Engineer: How does the starting design sit on its target, an EAL domain-containing protein?

Target: MDRPSVLFDESNCDECACGNGLDFSFSFAFQPIVDATNKTVFAYEALVRGTEGQGAMTVLDKVNSQNQYAFDQICRVKAVKLASRLDMKAMLSINFMPNAVYQAEYCIRTTLAAAKTYNFDTRKIIFEVVEGEEMTSVDHLTSIIEAYQSMGFSTAIDDFGAGYSRYNLMISSPPDLLKLDMGLVRNIHAEPNKQAVVSGIITMMRQLGGRIVAEGVETPEEYFWFRSQGIALYQGYLFAKPGFECLPEPVFPD

Starting binder: MSEEDRQYIINVSNLVEERFGVKLNEEFINSFSDDQLEIILKFIDSYAELYGDPDFSQIDDNFDFSPLLFALFVLIDDGVEIDVEDFIELLQ

Co-folded model of the target and the binder:
Amino acid sequence: MDRPSVLFDESNCDECACGNGLDFSFSFAFQPIVDATNKTVFAYEALVRGTEGQGAMTVLDKVNSQNQYAFDQICRVKAVKLASRLDMKAMLSINFMPNAVYQAEYCIRTTLAAAKTYNFDTRKIIFEVVEGEEMTSVDHLTSIIEAYQSMGFSTAIDDFGAGYSRYNLMISSPPDLLKLDMGLVRNIHAEPNKQAVVSGIITMMRQLGGRIVAEGVETPEEYFWFRSQGIALYQGYLFAKPGFECLPEPVFPD
Amino acid sequence: MSEEDRQYIINVSNLVEERFGVKLNEEFINSFSDDQLEIILKFIDSYAELYGDPDFSQIDDNFDFSPLLFALFVLIDDGVEIDVEDFIELLQ
Repeated sequence: MDRPSVLFDESNCDECACGNGLDFSFSFAFQPIVDATNKTVFAYEALVRGTEGQGAMTVLDKVNSQNQYAFDQICRVKAVKLASRLDMKAMLSINFMPNAVYQAEYCIRTTLAAAKTYNFDTRKIIFEVVEGEEMTSVDHLTSIIEAYQSMGFSTAIDDFGAGYSRYNLMISSPPDLLKLDMGLVRNIHAEPNKQAVVSGIITMMRQLGGRIVAEGVETPEEYFWFRSQGIALYQGYLFAKPGFECLPEPVFPD
Repeated sequence: MSEEDRQYIINVSNLVEERFGVKLNEEFINSFSDDQLEIILKFIDSYAELYGDPDFSQIDDNFDFSPLLFALFVLIDDGVEIDVEDFIELLQ
């Protein structure tokens, strides 16, 4: 079947009022989220890239209010397809745009369909929500998280502490994973105020029954501080950079 | 496949196109084989049996299958073998 895909084709006329499907193509890089206690890969996060490995903004700048629903759905399908092609054994973490999830319970069923089609275990899928999105209501985020959890998916809140933290979301619908924003992680070993805030977050998540991922970890000192607090899950250049269309093997310090 | 059935698929696809802002027009539908169109038709008919004919004009209590139909189009266009019963199960 070598017929060009109409939904993913970039053959739009620049002066035409009617393009066919998305007028751009994209792919993914994968970055490991590691379990440093067991020295294993816990998950790979799918990170949007241009088709030649260009950064996420080269793609995301083309997403708008008219195409965001199609983009979100195509992202889910393409991420699962690529993960299956790479024979991913770890969990797959997929970012989604809460404002593109128009009715959560209907939209997440597309991921179930893709997973069945590509023979990917749906229990190995994590949905990541960026907490910092100012325009997204807590009620909308709550409905998304509840719908995903009711269908057996794991959920994660990303970028917690990036300036739009909504603690009432943690009360309404605690996620399975909470990813600490890089701004809280950077130099934490030397910043007592960050240590105090993050220690409180760790205590909160233990009581809620969820786990923490320290993201953006770049130095052994940052890692050793989190390890001293009992944190097992990490993401950052210290372990691996994202790999375009491949599954990088992490390096563990020590 | 009858011309009436093909036109029905085109009409439903146009409603999804309006919702998603992508081109799912007659040219897109005509790019599929008759066997692929039968899969699509079976899915739409199964929805209609449960909920009545598709109506994308209202955002109220109707089951909105448009994300599933869009995903079905994407997967069929990718050329993988589809068991439409897996999609029909997701209508419930």

Analyst: The binder's fourth helix lies across the target helices bearing Ala70, Val77 and Thr110. The loop before it meets target Tyr102 and Tyr106, and its last helix reaches target Ala113 and Lys116. All structures and binding effects here are predicted, not measured. Each trial mutates the template, meaning the best binder so far.

Engineer: What comes of p.Phe63Tyr + p.Leu75Val?

Analyst: Binder Phe63 rests against target Tyr106 and Arg109, and binder Leu75 against target Val77, Thr117 and Tyr118. The pair is computed to be strongly unfavorable. No reliable placement emerges, and either the added hydroxyl or the shorter side chain could be responsible.

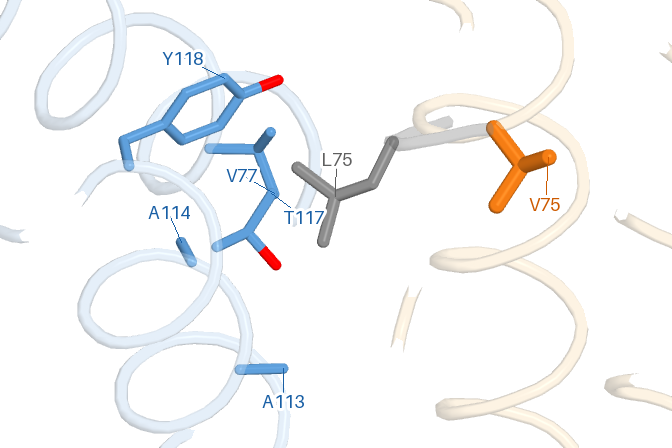
Binder p.Leu75Val near target Val77, Thr117 and Tyr118, with the old side chain gray, the new one orange and target residues blue. Dashes in these pictures mark polar contacts in a single prediction; the discussion ignores those that don't recur across predictions.

Engineer: And p.Ser31Tyr + p.Gln36Tyr?

Analyst: Binder Ser31 hydrogen-bonds through its backbone to target Arg3, which binder Gln36 only grazes. This too is computed to be strongly unfavorable. The binding mode becomes uncertain; perhaps the bulky rings crowd the target's N-terminal loop.

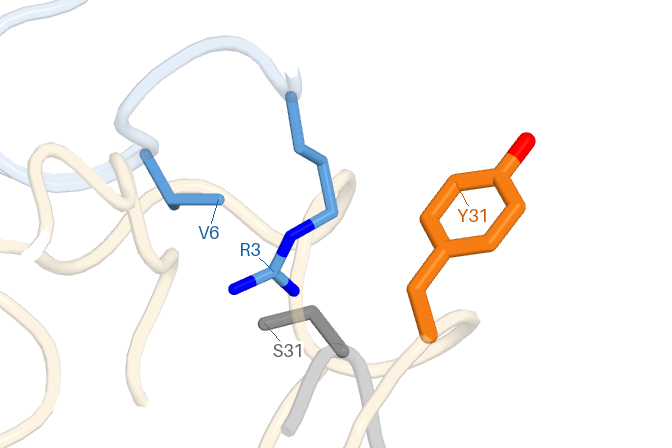
Binder p.Ser31Tyr overlaid on the earlier pose, beside target Arg3 and Val6.

Engineer: What does p.Asp77Ala do?

Analyst: Binder Asp77 forms a salt bridge with target Arg3 and hydrogen bonds with target Ser5 and the Val6 backbone. The mutation is computed to be unfavorable. Its pose is unreliable, plausibly because a methyl group cannot supply the polar bonds that anchor this template.

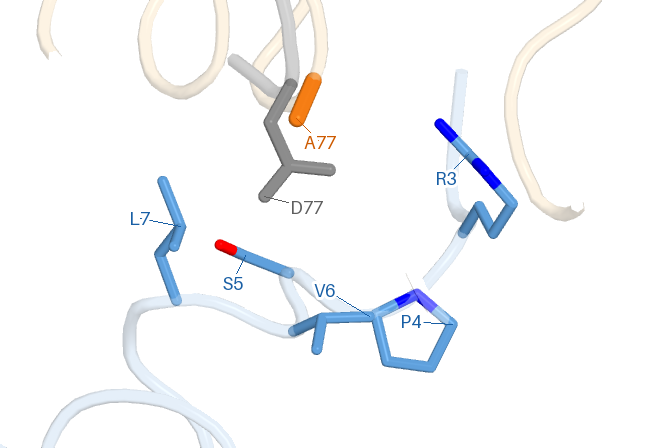
Binder p.Asp77Ala overlaid on the earlier pose, near target Arg3, Ser5 and Val6.

Engineer: How about p.Glu17Phe?

Analyst: Binder Glu17, in the first helix, has no lasting contact with the target. The swap is computed to be strongly favorable and becomes the template. Phe17 makes no steady contact either, so local contacts don't explain the gain. The effect may be indirect: binder Phe20 now reaches target Tyr102, and the backbone of binder Asn62 hydrogen-bonds to target Tyr106.

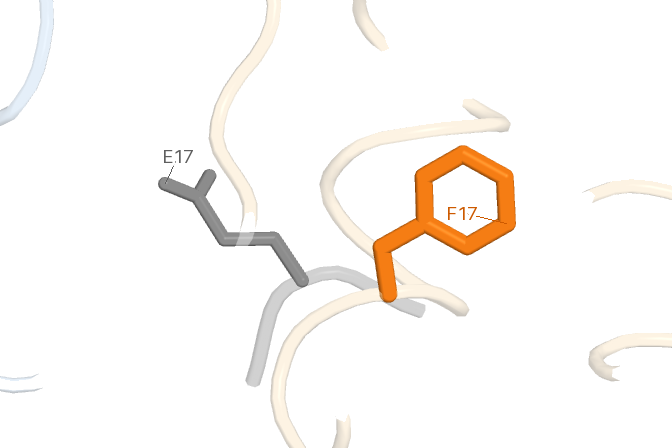
Binder p.Glu17Phe, with no target residue near enough to draw.

Engineer: Where does p.Phe70Leu + p.Ile76Leu lead?

Analyst: Binder Phe70 nestles among target Phe8, Ala70, Gln73 and Ile74, while binder Ile76 has no steady partner. Together the mutations are computed to be favorable, and both carry forward. The pose shifts, with binder Leu70 meeting target Leu22, Ala70 and Gln73, and Leu76 still unengaged. Binder Ser66 gains a hydrogen bond to target Tyr102, while binder Asp77 loses its salt bridge. A smaller hydrophobic residue at 70 may let the helix settle differently, though neither mutation is isolated.

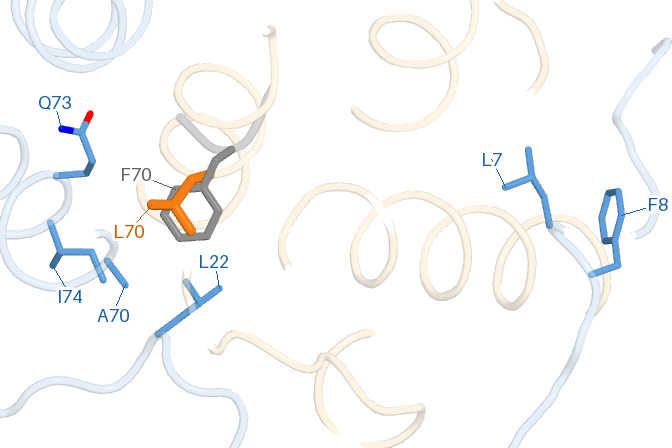
Binder p.Phe70Leu among target Phe8, Leu22, Ala70, Gln73 and Ile74.

Engineer: What happens with p.Phe63Val?

Analyst: Binder Phe63 still spans target Tyr106 and Arg109. Valine there is computed to be strongly unfavorable. It touches only Tyr106, the pose moves, and binder Arg19 and Phe20 leave target Tyr102. Valine probably lacks the reach and flat surface to cover both an aromatic ring and an arginine side chain.

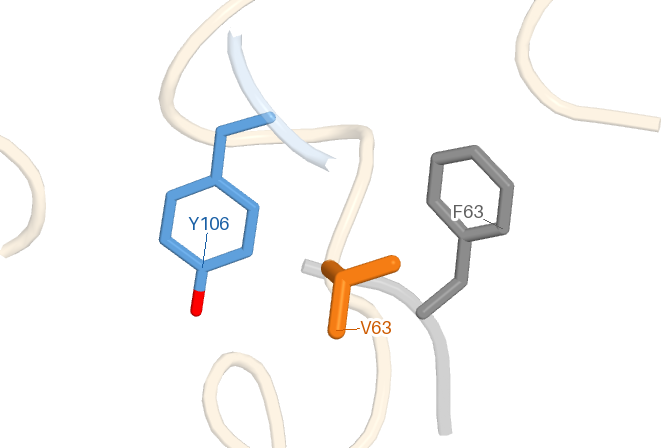
Binder p.Phe63Val beside target Tyr106, with the old binder overlaid on the new pose.

Engineer: What about p.Lys23Ser + p.Leu75Met?

Analyst: Binder Lys23 shares a backbone-to-backbone hydrogen bond with target Asn20, and binder Leu75 contacts target Val77, Thr117 and Tyr118. The combination is computed to be favorable, making it the new template. Ser23 keeps the backbone bond. Met75 retains target Val77 and Thr117 but trades Tyr118 for Ala113 and Ala114, and binder Asn11 and Val12 pick up target Val6. Flexible methionine may fit the space beside those alanines, although the serine could also contribute.

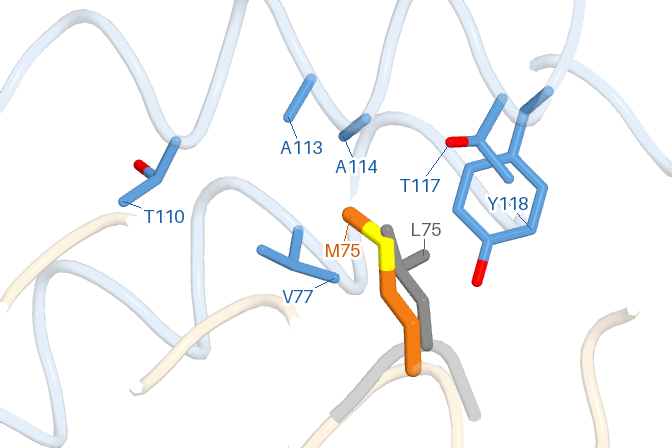
Binder p.Leu75Met near target Val77, Ala113, Ala114, Thr117 and Tyr118.

Engineer: How does p.Phe20Leu + p.Asp55Ile fare?

Analyst: Binder Phe20 lies against target Tyr69 and Tyr102, and binder Asp55 just brushes target Pro4. The result is computed to be unfavorable. In a shifted pose, Leu20 keeps only Tyr69 and Ile55 has no steady contact. A ring may bridge the tyrosines better, but the mutations' effects can't be separated.

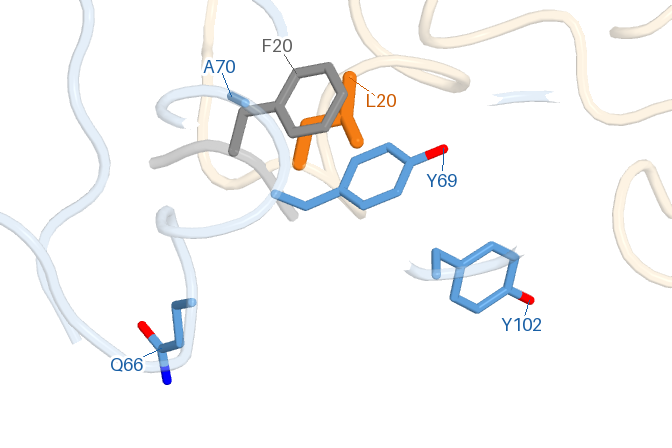
Binder p.Phe20Leu near target Tyr69 and Tyr102.

Engineer: And p.Leu72Ile?

Analyst: Binder Leu72 belongs to the fourth helix but doesn't steadily touch the target. The exchange is computed to be roughly neutral, so the template stays. Ile72 is likewise unengaged, and a similar hydrophobic side chain presumably serves equally well.

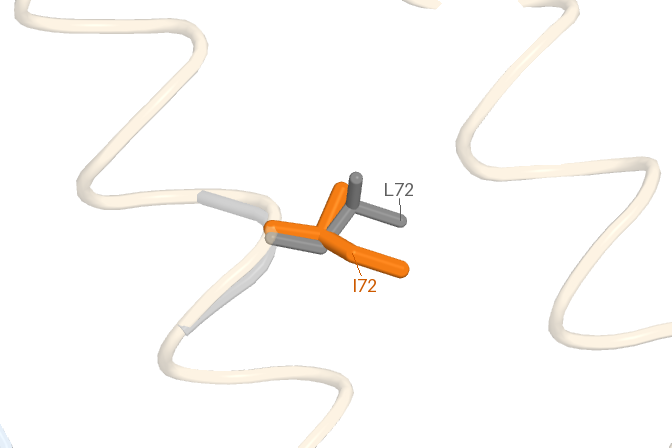
Binder p.Leu72Ile, with no target residue within drawing range.

Engineer: What follows from p.Leu24Val + p.Asp64Asn?

Analyst: Binder Leu24 skims target Asn20 and Leu22. Binder Asp64 hydrogen-bonds to target Tyr102 and sits against both it and Tyr106. This pairing is computed to be unfavorable. Val24 has no steady contact and Asn64 retains only Tyr106. The lost hydrogen bond is a suspect, though the valine may matter too.

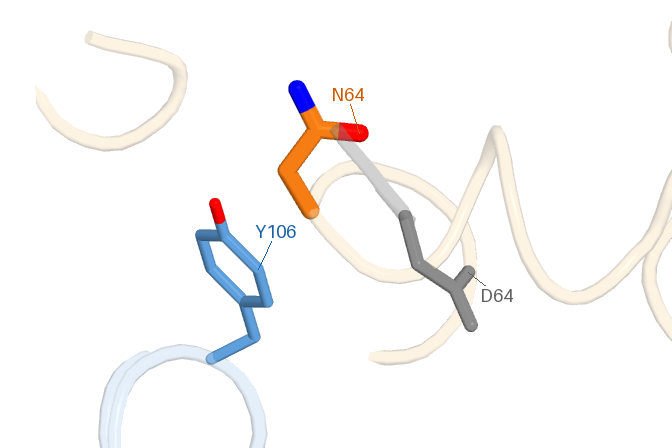
Binder p.Asp64Asn beside target Tyr106, with the old binder overlaid on the new pose.

Engineer: Then what does p.Asp64Asn do alone?

Analyst: It replaces that same partner of target Tyr102 and Tyr106, leaving binder Leu24 in place. Alone, it is also computed to be unfavorable. The Tyr102 bond disappears again, as does the one from binder Ser66, and binder Phe63 slips off target Arg109. A carboxylate likely accepts a hydrogen bond from the tyrosine hydroxyl better than a neutral amide does.

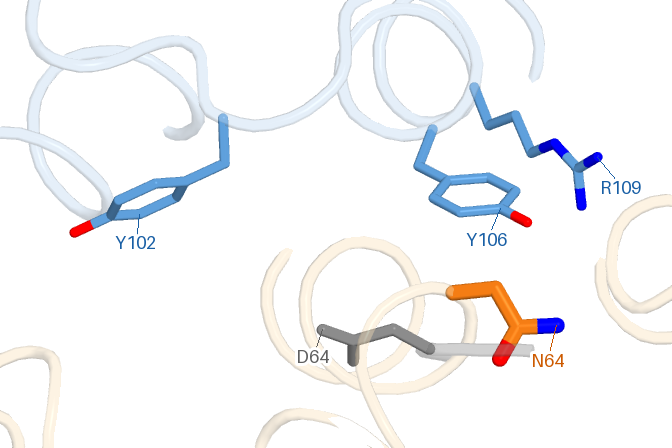
Binder p.Asp64Asn with target Tyr102, Tyr106 and Arg109.

Engineer: What is the prediction for p.Ser23Ala + p.Leu70Arg?

Analyst: Binder Ser23 holds the backbone bond to target Asn20, and binder Leu70 touches target Leu22, Ala70 and Gln73. These mutations are computed to be unfavorable together. Ala23 loses its bond and meets target Cys16. Arg70 hydrogen-bonds to the target's Asn20 backbone but keeps only Ala70 of its former neighbors. A charge may suit this largely nonpolar patch poorly, though the alanine could share responsibility.

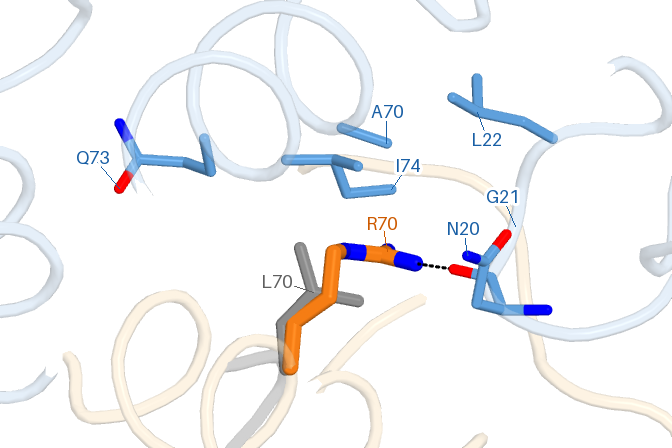
Binder p.Leu70Arg near target Asn20, Leu22, Ala70 and Gln73.

Engineer: And p.Glu49Ser + p.Asp64Glu?

Analyst: Binder Glu49 contacts target Met1, while binder Asp64 engages target Tyr102 and Tyr106. The double change is computed to be unfavorable. Ser49 loses Met1, and Glu64, like asparagine, keeps only Tyr106. Since the charge is preserved, aspartate's length may matter as well, but this trial doesn't isolate it.

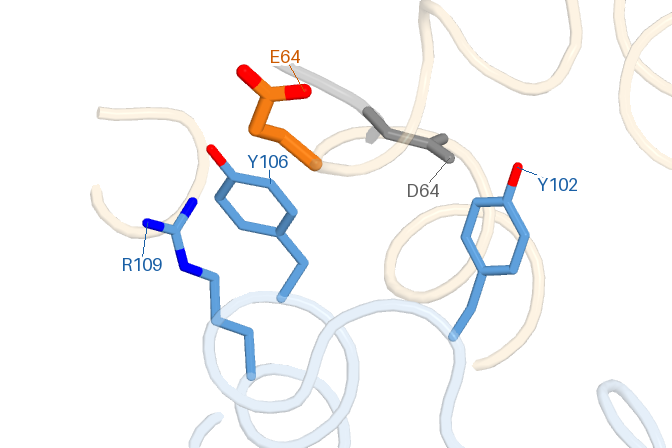
Binder p.Asp64Glu with target Tyr102, Tyr106 and Arg109.

Engineer: How does p.Leu15Phe + p.Phe63Ser turn out?

Analyst: Binder Leu15 leans on target Val6, and binder Phe63 on target Tyr106 and Arg109. The outcome is computed to be strongly unfavorable. Phe15 meets target Phe8 instead, binder Asn11 and Val12 release target Val6, and Ser63 scarcely reaches Tyr106. Binder Asp64 gains a salt bridge to target Arg109, apparently too little to compensate. Losing the ring at 63 probably hurts, as it does with valine, and Phe15 may add to that.

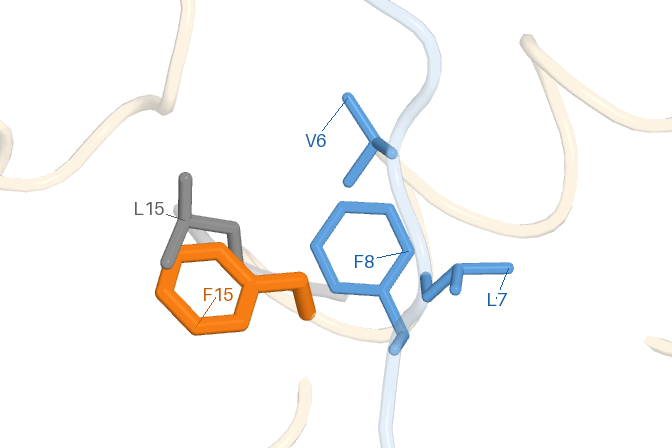
Binder p.Leu15Phe beside target Val6, Leu7 and Phe8.

Engineer: What about p.Phe63Asp + p.Leu90Asp?

Analyst: Binder Phe63 covers target Tyr106 and Arg109. Binder Leu90 touches target Leu112 and Ala113, and its backbone hydrogen-bonds to target Arg109. Introducing both aspartates is computed to be strongly unfavorable. Each makes only glancing contact, and binder Asp64 loses target Tyr102. Despite the nearby target Arg109 and Lys116, negative charge seems a poor substitute for hydrophobic surface, though each mutation's share is unknown.

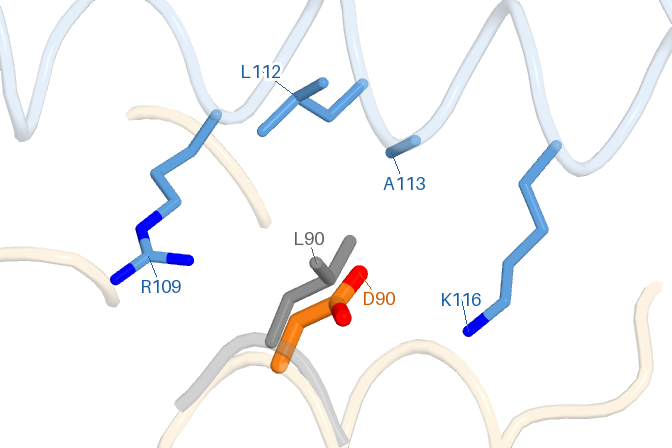
Binder p.Leu90Asp near target Arg109, Leu112, Ala113 and Lys116.

Engineer: Which design comes out best overall?

Analyst: The template carrying p.Glu17Phe + p.Lys23Ser + p.Phe70Leu + p.Leu75Met + p.Ile76Leu. Relative to the start it is computed to be strongly favorable, with a confidently predicted interface.

Final binder: MSEEDRQYIINVSNLVFERFGVSLNEEFINSFSDDQLEIILKFIDSYAELYGDPDFSQIDDNFDFSPLLLALFVMLDDGVEIDVEDFIELLQ

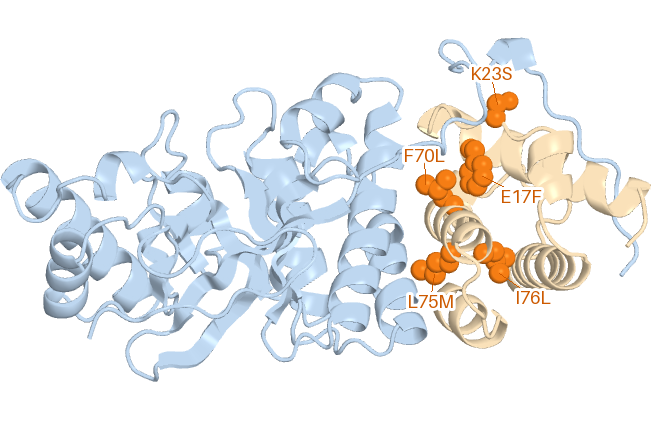
The whole final complex, with the target pale blue, the binder pale orange and side chains that differ from the start as orange spheres.

Engineer: So what does this target want from a binder?

Analyst: The predictions favor phenylalanine at binder position 63, across target Tyr106 and Arg109, and aspartate at 64, hydrogen-bonded to target Tyr102. They also favor phenylalanine at 17, although it makes no steady contact.

On evidence from paired mutations, they lean toward hydrophobic residues at the binder's other main contacts: Phe20 by target Tyr69 and Tyr102, Leu70 by target Leu22 and Ala70, Met75 between target Val77 and Ala113, and Leu90 by target Leu112. Binder Asp77 matters in the starting pose but has no steady contact in the final one, where binder Asp5 and Asp45 pair with target Arg3.

The changes to avoid, by these predictions, are replacing Phe63 with a small or polar residue, altering Asp64's charge or length and, more tentatively, placing charges at binder positions 70 or 90 or bulky rings at 31 and 36.